# Fitting a nanobody to the strands and loops of FimC

A protein surface built from strands and loops poses a mixed chemical problem. Nonpolar side chains and proline rings lie among arginines, hydroxyl groups and exposed backbone, and a binder must cover the greasy parts while compensating any polar group it separates from water. The target here presents such a surface. It is FimC, a chaperone from Enterobacteriaceae that helps assemble type 1 pili.

Target sequence: MQSWTDTGDGKTRGPFIVTPPLFRLDAQKEQSLRISWTGAAVAEDRESLFYLNVRTIPATPKDDEEKNILKLIFKTRLKLFFRPKNLDGTPAEACKNLQFQRHGSAISITNNAAFYVVFDSLLLGSTPVPKADMVAPKSTVQIEIPSTAAARNVNWHCITDYGNASEKFEARSQ

Starting nanobody sequence: QVQLVESGGGLVQVGGSLRLSCVVSGSIFSDYLVGWYRQAPGKRREMVADIFHDGGTLYAGSVKGRFTISRDNAKKTSYLQMNNVKPEDTGVYYCRLLGYDEYWGQGTQVTVSS

Here is the predicted structure of the unmutated complex.
């Protein structure tokens, strides 16, 4: 198995080392990965997003080579957030204080906080917005919505630091 | 026993070039990140450049475009090519290995004169 981090642009290495970077993982075994910040500079006024990649190549058993064995190569890609100390506010406040503006067939979502806001769910009235993923710190995203979604009421849950859904938040889009 | 020895430091004029080397003795190198750090008197040690086991690199903003880190796994050596040096590049330059463990060299002095 191989592990590494990147910035999400496919070209730039993240400022982390993952140990071990290459290892064998046999069936029914576990391997802990240690992710260490290298000390390279990262933004101090907001969270930064990186990605942890873990790629696996199944071993081919010597005695099973004559069987019809499906060999799968798979890659796991996880969001990795770097959170500086002493950021203003909380992730929960960032989720609560999102601002929504309707522009015909699109909705703009503004996050003025220093934290990424990752959606567990986002609905316009009862209509899900399945393309909503996250809103970066101090950023606005624009998401296309069906013209049939006429409701101005927005409700959402975020993914918390613990991986569960937050309480429900509601707002009126402008 | 793992030891890191930096060399190639010295006096260099503003705008000049210098090449540092870090030679690693012992059984490790290829799986480790190699870093170059520097420390001016009275200041904290700061990152200059990192090179990962697979050749990926990171640079401090203050040196990006001027310095180049490289490694030769067969020789267990890392190089830091310093071009267009500035007075603020003056300091002791340390080689670092980071992996399962962390190791540091003794450092080599670089002095940029006007």

All structures and binding effects here are model predictions, so experiments might show something different. Numbering runs sequentially along each chain, not by an antibody scheme. Target residues are always marked as FimC's, and all others belong to the nanobody. Each step mutates the incumbent, the best design so far, and is judged against it.

## CDR2 and the loop around FimC R13

Problem: Give me a call on F52I with L58F: keep, cut, or indifferent?

Solution: Cut; predicted binding worsens. In the incumbent's second binding loop, CDR2, F52 rests against FimC R13 and F16, while L58 meets FimC P15. The mutations remove an aromatic ring at one position and add one at the other, and the variant has no reliable bound arrangement. This step alone cannot divide the blame.

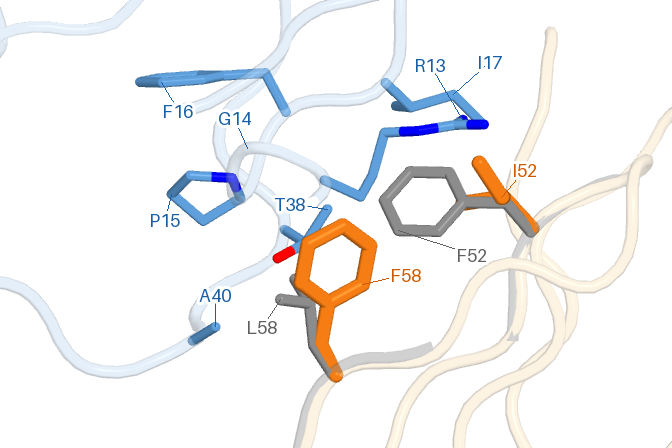
F52I and L58F, overlaid on the incumbent's pose near FimC R13, P15 and F16, with old side chains gray, new ones orange and target residues blue. Dashes in these pictures mark polar contacts in a single prediction; the discussion ignores those that don't recur across predictions.

Problem: Which direction does binding move with F52R and D54L?

Solution: Downward, in the prediction. D54 forms a salt bridge with FimC R13, which F52 also touches. The mutations remove the negative partner and bring in a positive charge near that arginine. Repulsion is a plausible explanation, although the variant's placement is too uncertain to show it.

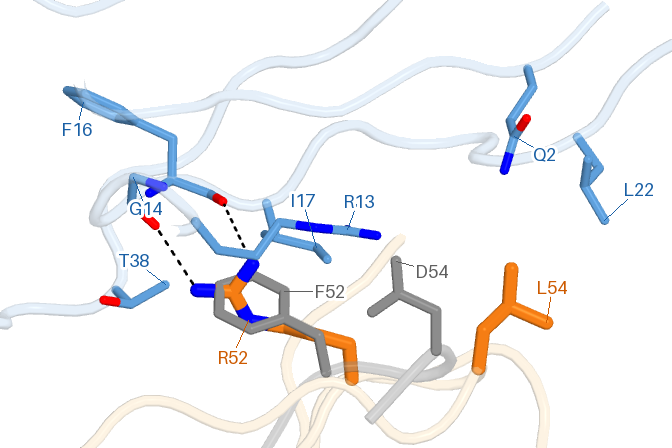
F52R and D54L beside FimC R13, F16 and I17.

Problem: Is L58F on its own an upgrade?

Solution: No, a predicted downgrade. Leucine lies against the ring of FimC P15, and with phenylalanine the complex cannot be placed with confidence. Aromatic rings often pair well with proline, so the difficulty here may be the size or shape of the new side chain.

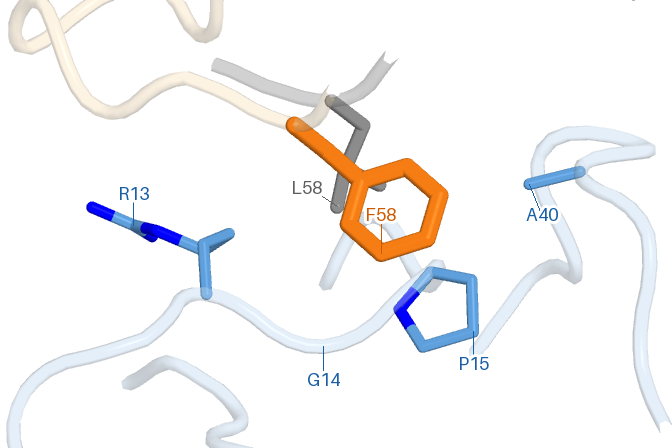
L58F beside FimC G14, P15 and A40.

Problem: Should G56P be considered a gain-of-binding variant?

Solution: Yes, it is predicted to gain binding. G56 in CDR2 has no lasting contact with the target, whereas proline sits against FimC R13. Its ring supplies nonpolar surface and restricts the backbone, which may also reduce the cost of ordering the loop. G56P joins the incumbent.

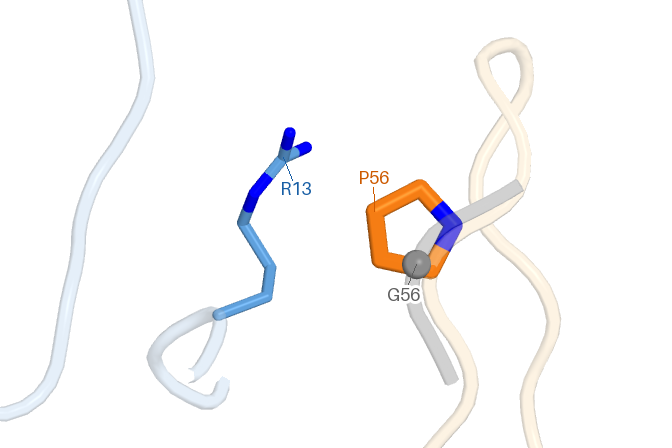
G56P beside FimC R13.

## CDR3 and the target backbone

Problem: What is your call on R96Y: keep, cut, or indifferent?

Solution: Cut; computed binding worsens sharply. R96, in CDR3, makes a hydrogen bond to the backbone of FimC T38. Tyrosine can also donate a hydrogen bond, but its stiff ring probably cannot reproduce the reach of a flexible, charged arginine. No dependable pose emerges.

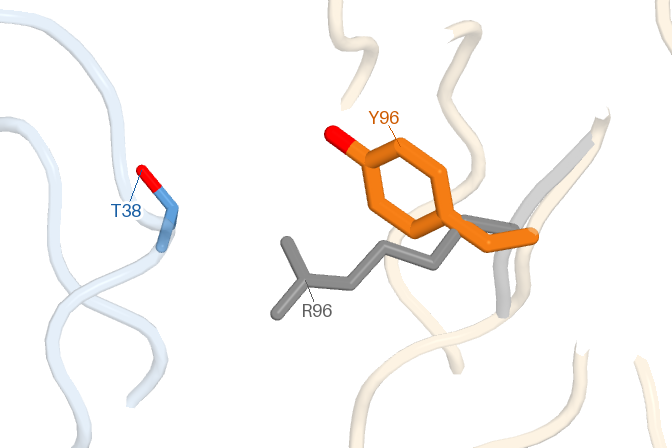
R96Y near FimC T38, overlaid on the incumbent's pose.

Problem: Which way does binding move with Y100T?

Solution: Upward, as modelled. In the incumbent, Y100 of CDR3 leans on FimC T19 and uses its backbone to hydrogen-bond with FimC R34. The smaller threonine only grazes FimC T19, and the hydrogen bond is no longer seen. These contacts do not explain the improvement. Y100T is carried forward alongside G56P.

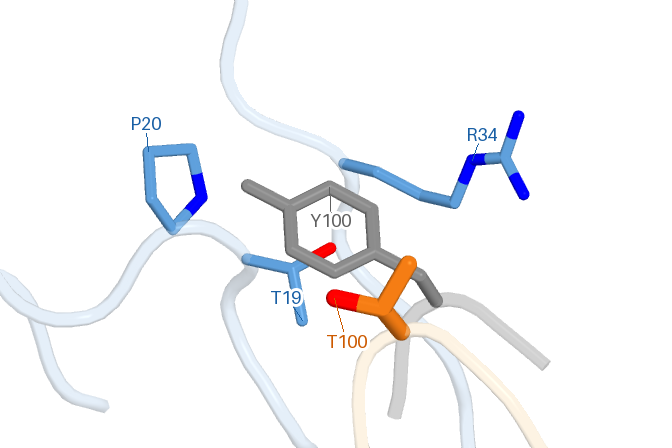
Y100T beside FimC T19, P20 and R34.

Problem: Does R96S count as an upgrade?

Solution: No, it is a large predicted downgrade, and the variant's position on the target is uncertain. Serine is polar but uncharged, and probably too short to reach the backbone of FimC T38 as arginine does. Since both a bulky and a small replacement fare badly, crowding alone is an unlikely explanation.

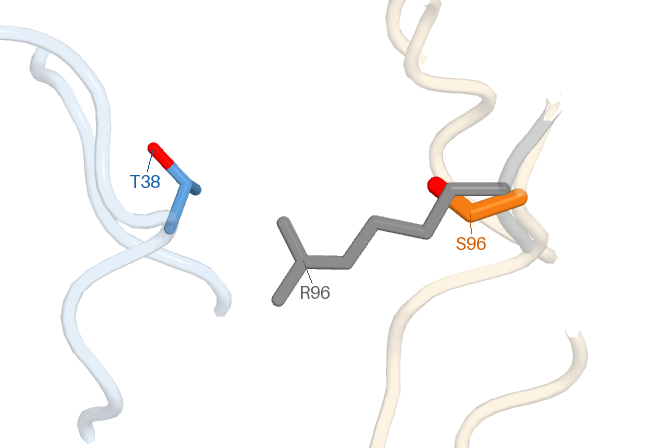
R96S near FimC T38, overlaid on the incumbent's pose.

## The side chains around FimC R13 and P15

Problem: Do P56N and L58K together make a gain-of-binding variant?

Solution: No, the pair is expected to lose binding heavily. P56 and L58 offer nonpolar surfaces to FimC R13 and P15 respectively, and their polar replacements yield no trustworthy complex. Asparagine may loosen the loop, while lysine may be costly to bury near an arginine. Either mutation, or both, could be responsible.

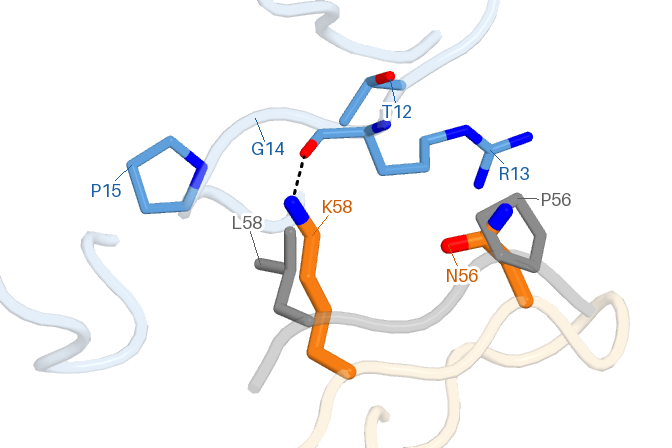
P56N and L58K beside FimC R13, G14 and P15.

Problem: Make the call on F52I alone: keep, cut, or indifferent?

Solution: Cut; predicted binding is far worse. In this incumbent, F52 lies against FimC R13 and I17, and the isoleucine variant finds no convincing pose. Both side chains are hydrophobic, so greasiness is apparently not enough. Phenylalanine's flat face and length probably suit this spot better than a side chain that branches close to the backbone.

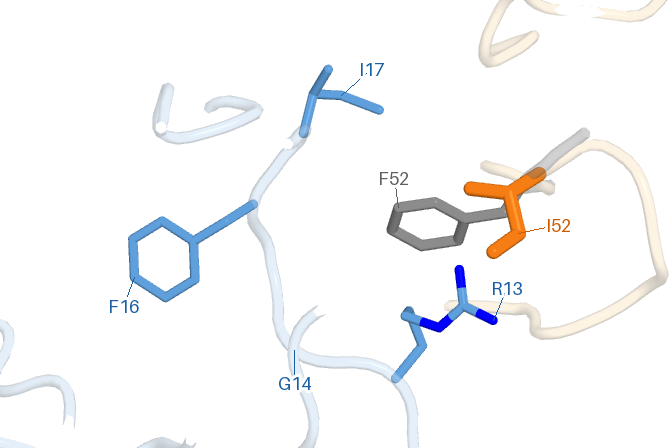
F52I near FimC R13, F16 and I17, overlaid on the incumbent's pose.

Problem: Where does binding go with F52L and D54F?

Solution: Steeply downward, by prediction. Leucine replaces the ring that meets FimC R13 and I17, and phenylalanine replaces the acid that pairs with FimC R13. The new contacts cannot be read reliably. A ring at position 54 does not appear to make up for what the two mutations remove.

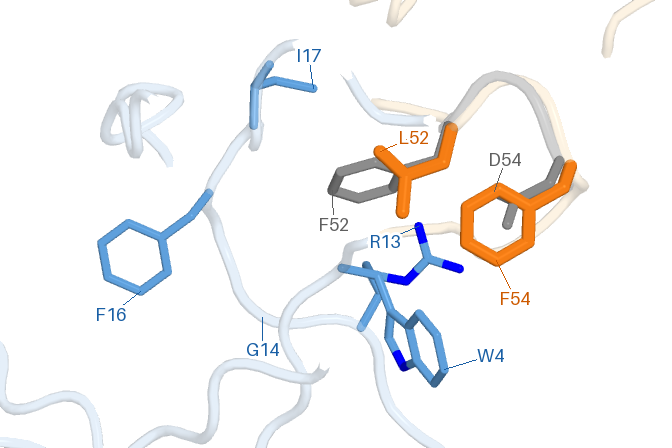
F52L and D54F near FimC R13, F16 and I17, overlaid on the incumbent's pose.

Problem: Is F52W with R96Y an upgrade?

Solution: No, a severe computed downgrade, without a well-defined complex. Tryptophan enlarges the ring facing FimC R13 and I17, while tyrosine replaces the arginine bonded to the backbone of FimC T38. R96Y is already very damaging alone in an earlier step, so this result says little about tryptophan at position 52.

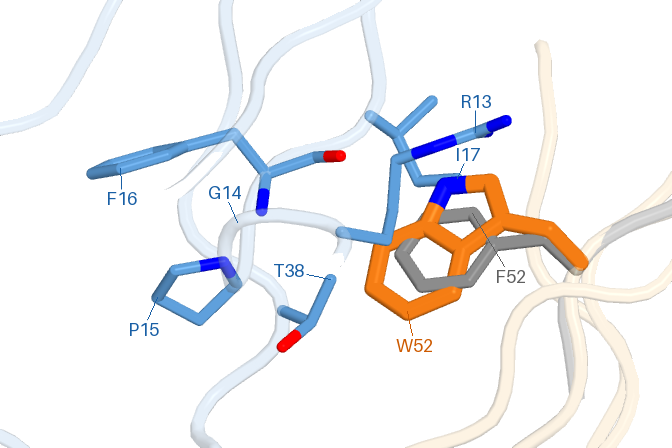
F52W near FimC R13, F16 and I17, overlaid on the incumbent's pose.

## The surface from FimC T19 to T38

Problem: Should D50T with T100W be considered a gain-of-binding variant?

Solution: Yes, it gains predicted binding. Where T100 only brushes FimC T19, tryptophan spreads across FimC T19, P20, S32 and R34, and the backbone hydrogen bond to FimC R34 returns. In CDR2, D50 lightly touches FimC T38 and A40, and threonine keeps only the faint contact with FimC T38.

Neighboring contacts shift too. Framework residue M47 picks up FimC G39, F52 regains FimC F16, and L98 trades FimC T38 for FimC S36. The broad tryptophan ring is a tempting explanation, but removing a charge from the interface at position 50 could also help, and neither mutation is tested alone. Both enter the incumbent.

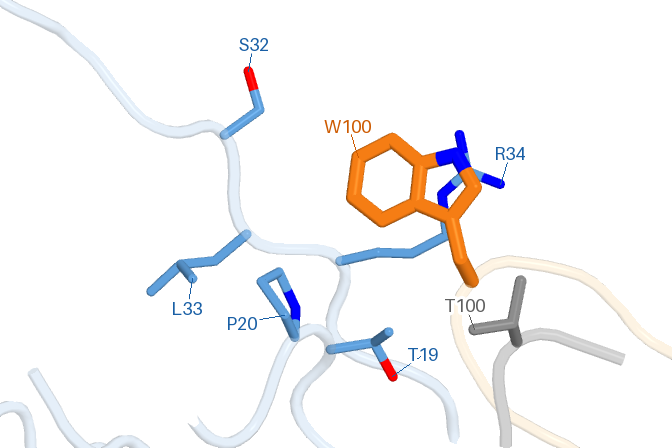
T100W beside FimC T19, P20, S32 and R34.

Problem: Give me a call on R96D: keep, cut, or indifferent?

Solution: Cut; modelled binding falls a long way, and no credible pose remains. R96 now only skims FimC W37 and T38, so its direct contacts hardly explain the loss. Tyrosine, serine and aspartate all remove its positive charge and long flexible chain, which may matter for local electrostatics or for the shape of CDR3.

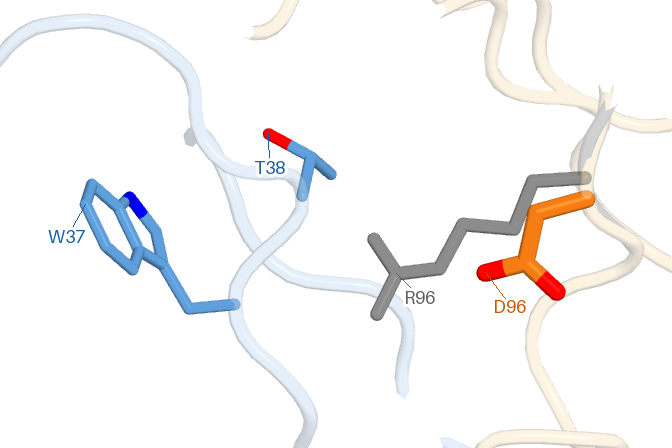
R96D near FimC W37 and T38, overlaid on the incumbent's pose.

## CDR1 and CDR3 around FimC I17 and T19

Problem: Which direction does binding move with the nanobody mutation L33F?

Solution: Downward, according to the prediction. This CDR1 position touches FimC I17 and T38 with either side chain. Elsewhere, however, L98 loses FimC S36, and W100 no longer lies snugly against FimC T19 and R34. The larger ring may keep its own partners while nudging CDR3 out of place.

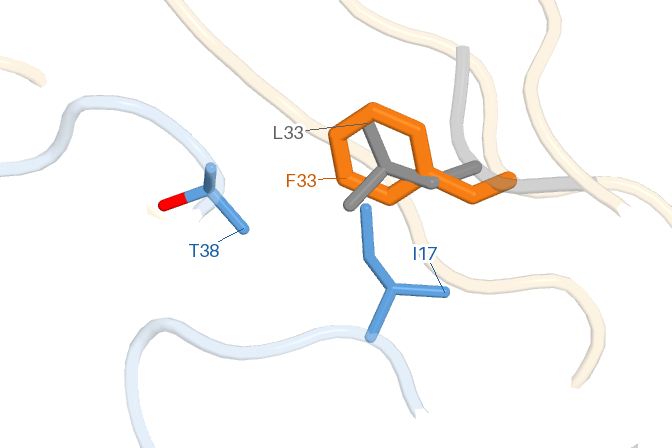
Nanobody L33F beside FimC I17 and T38.

Problem: Is L98F an upgrade?

Solution: No, a computed downgrade. At this CDR3 position, phenylalanine meets FimC I17 and S36 just as leucine does, so the contacts leave the loss unexplained. A rigid ring may simply fit the same neighbors less comfortably.

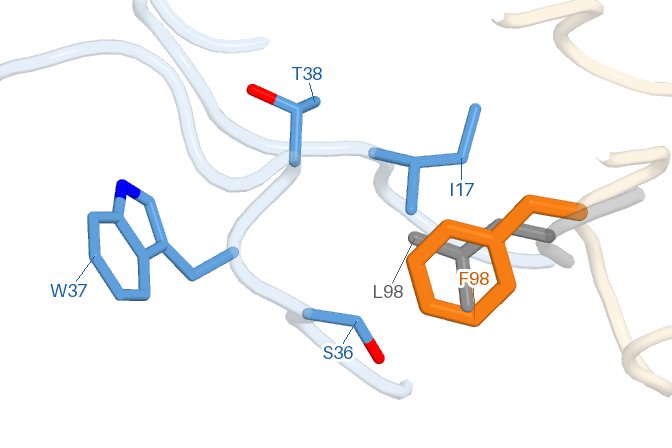
L98F beside FimC I17, S36 and T38.

Problem: Does L33K with L98V qualify as a gain-of-binding variant?

Solution: No, it is predicted to lose a great deal of binding. Both leucines touch FimC I17, with L33 also reaching FimC T38 and L98 reaching FimC S36. Lysine brings charge to a nonpolar contact, and valine shortens the cover over it. Either could hurt, but the variant has no reliable pose to inspect.

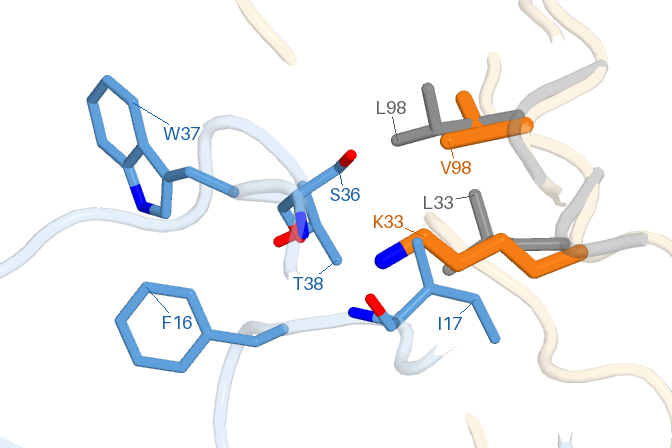
Nanobody L33K and L98V near FimC I17, S36 and T38, overlaid on the incumbent's pose.

Problem: What is the call on G99M: keep, cut, or indifferent?

Solution: Cut; expected binding worsens. G99 in CDR3 makes only glancing contact with FimC T19, R34 and S36. Methionine settles against FimC T19, but its neighbor L98 loses FimC S36. Making room for a side chain may cost the loop more than the new contact repays.

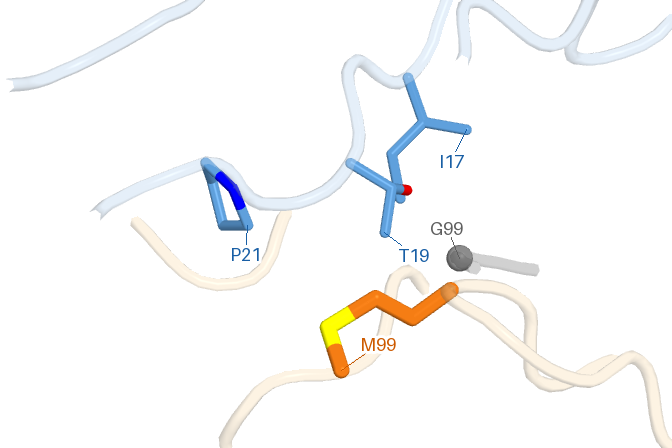
G99M beside FimC I17, T19 and P21.

Problem: Which way does binding move with G99D?

Solution: Sharply downward, as computed. Aspartate replaces glycine's light contacts with a hydrogen bond to FimC T19, and again L98 loses FimC S36. The shared loss suggests that glycine's small size or backbone freedom helps seat the loop. Partly burying a negative charge may explain why aspartate fares worse than methionine.

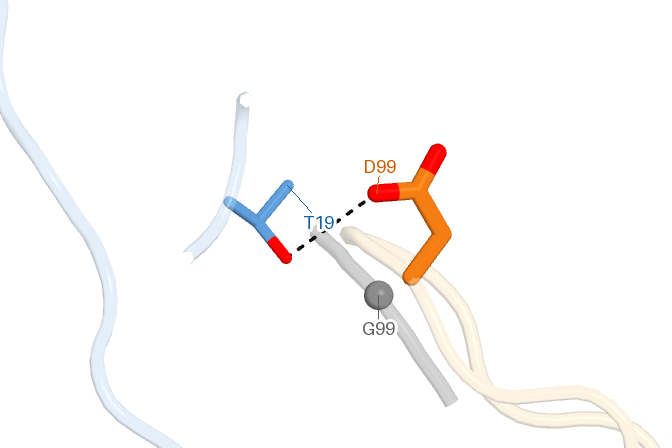
G99D beside FimC T19.

## The interface as a whole

The best design is the incumbent formed by the D50T and T100W step. Relative to the start it carries D50T, G56P and Y100W. Its predicted binding is far better than the starting design's, and its interface is modelled with moderate confidence.

Final nanobody sequence: QVQLVESGGGLVQVGGSLRLSCVVSGSIFSDYLVGWYRQAPGKRREMVATIFHDGPTLYAGSVKGRFTISRDNAKKTSYLQMNNVKPEDTGVYYCRLLGWDEYWGQGTQVTVSS

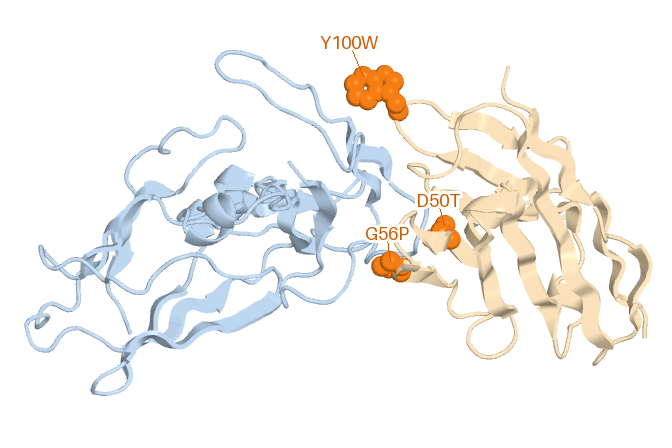
The whole final complex, with FimC pale blue, the nanobody pale orange and the side chains changed by D50T, G56P and Y100W as orange spheres.

Around FimC R13, the predictions favor phenylalanine at position 52 and proline at 56, with leucine at 58 against FimC P15. The acid at 54 supplies a salt bridge, though it is only ever mutated together with F52. Around FimC I17, they favor leucines at 33 and 98, with glycine at 99 and arginine at 96 nearby in CDR3.

Tryptophan at 100, covering FimC T19, P20, S32 and R34, is favored in combination with threonine at 50. Y37 bonds to the backbone of FimC T38, M47 covers FimC G39 and A40, and H53 meets FimC P21, but no step tests these positions.

The predictions disfavor replacing R96, enlarging the interface leucines to phenylalanine, swapping the ring at 52 for isoleucine, and adding bulk or negative charge at 99. Combinations that remove the acid at 54 or put lysine on a nonpolar contact also fare poorly. As modelled, this target wants closely fitted nonpolar side chains, a negative partner for FimC R13, and added contacts that leave CDR3 well seated.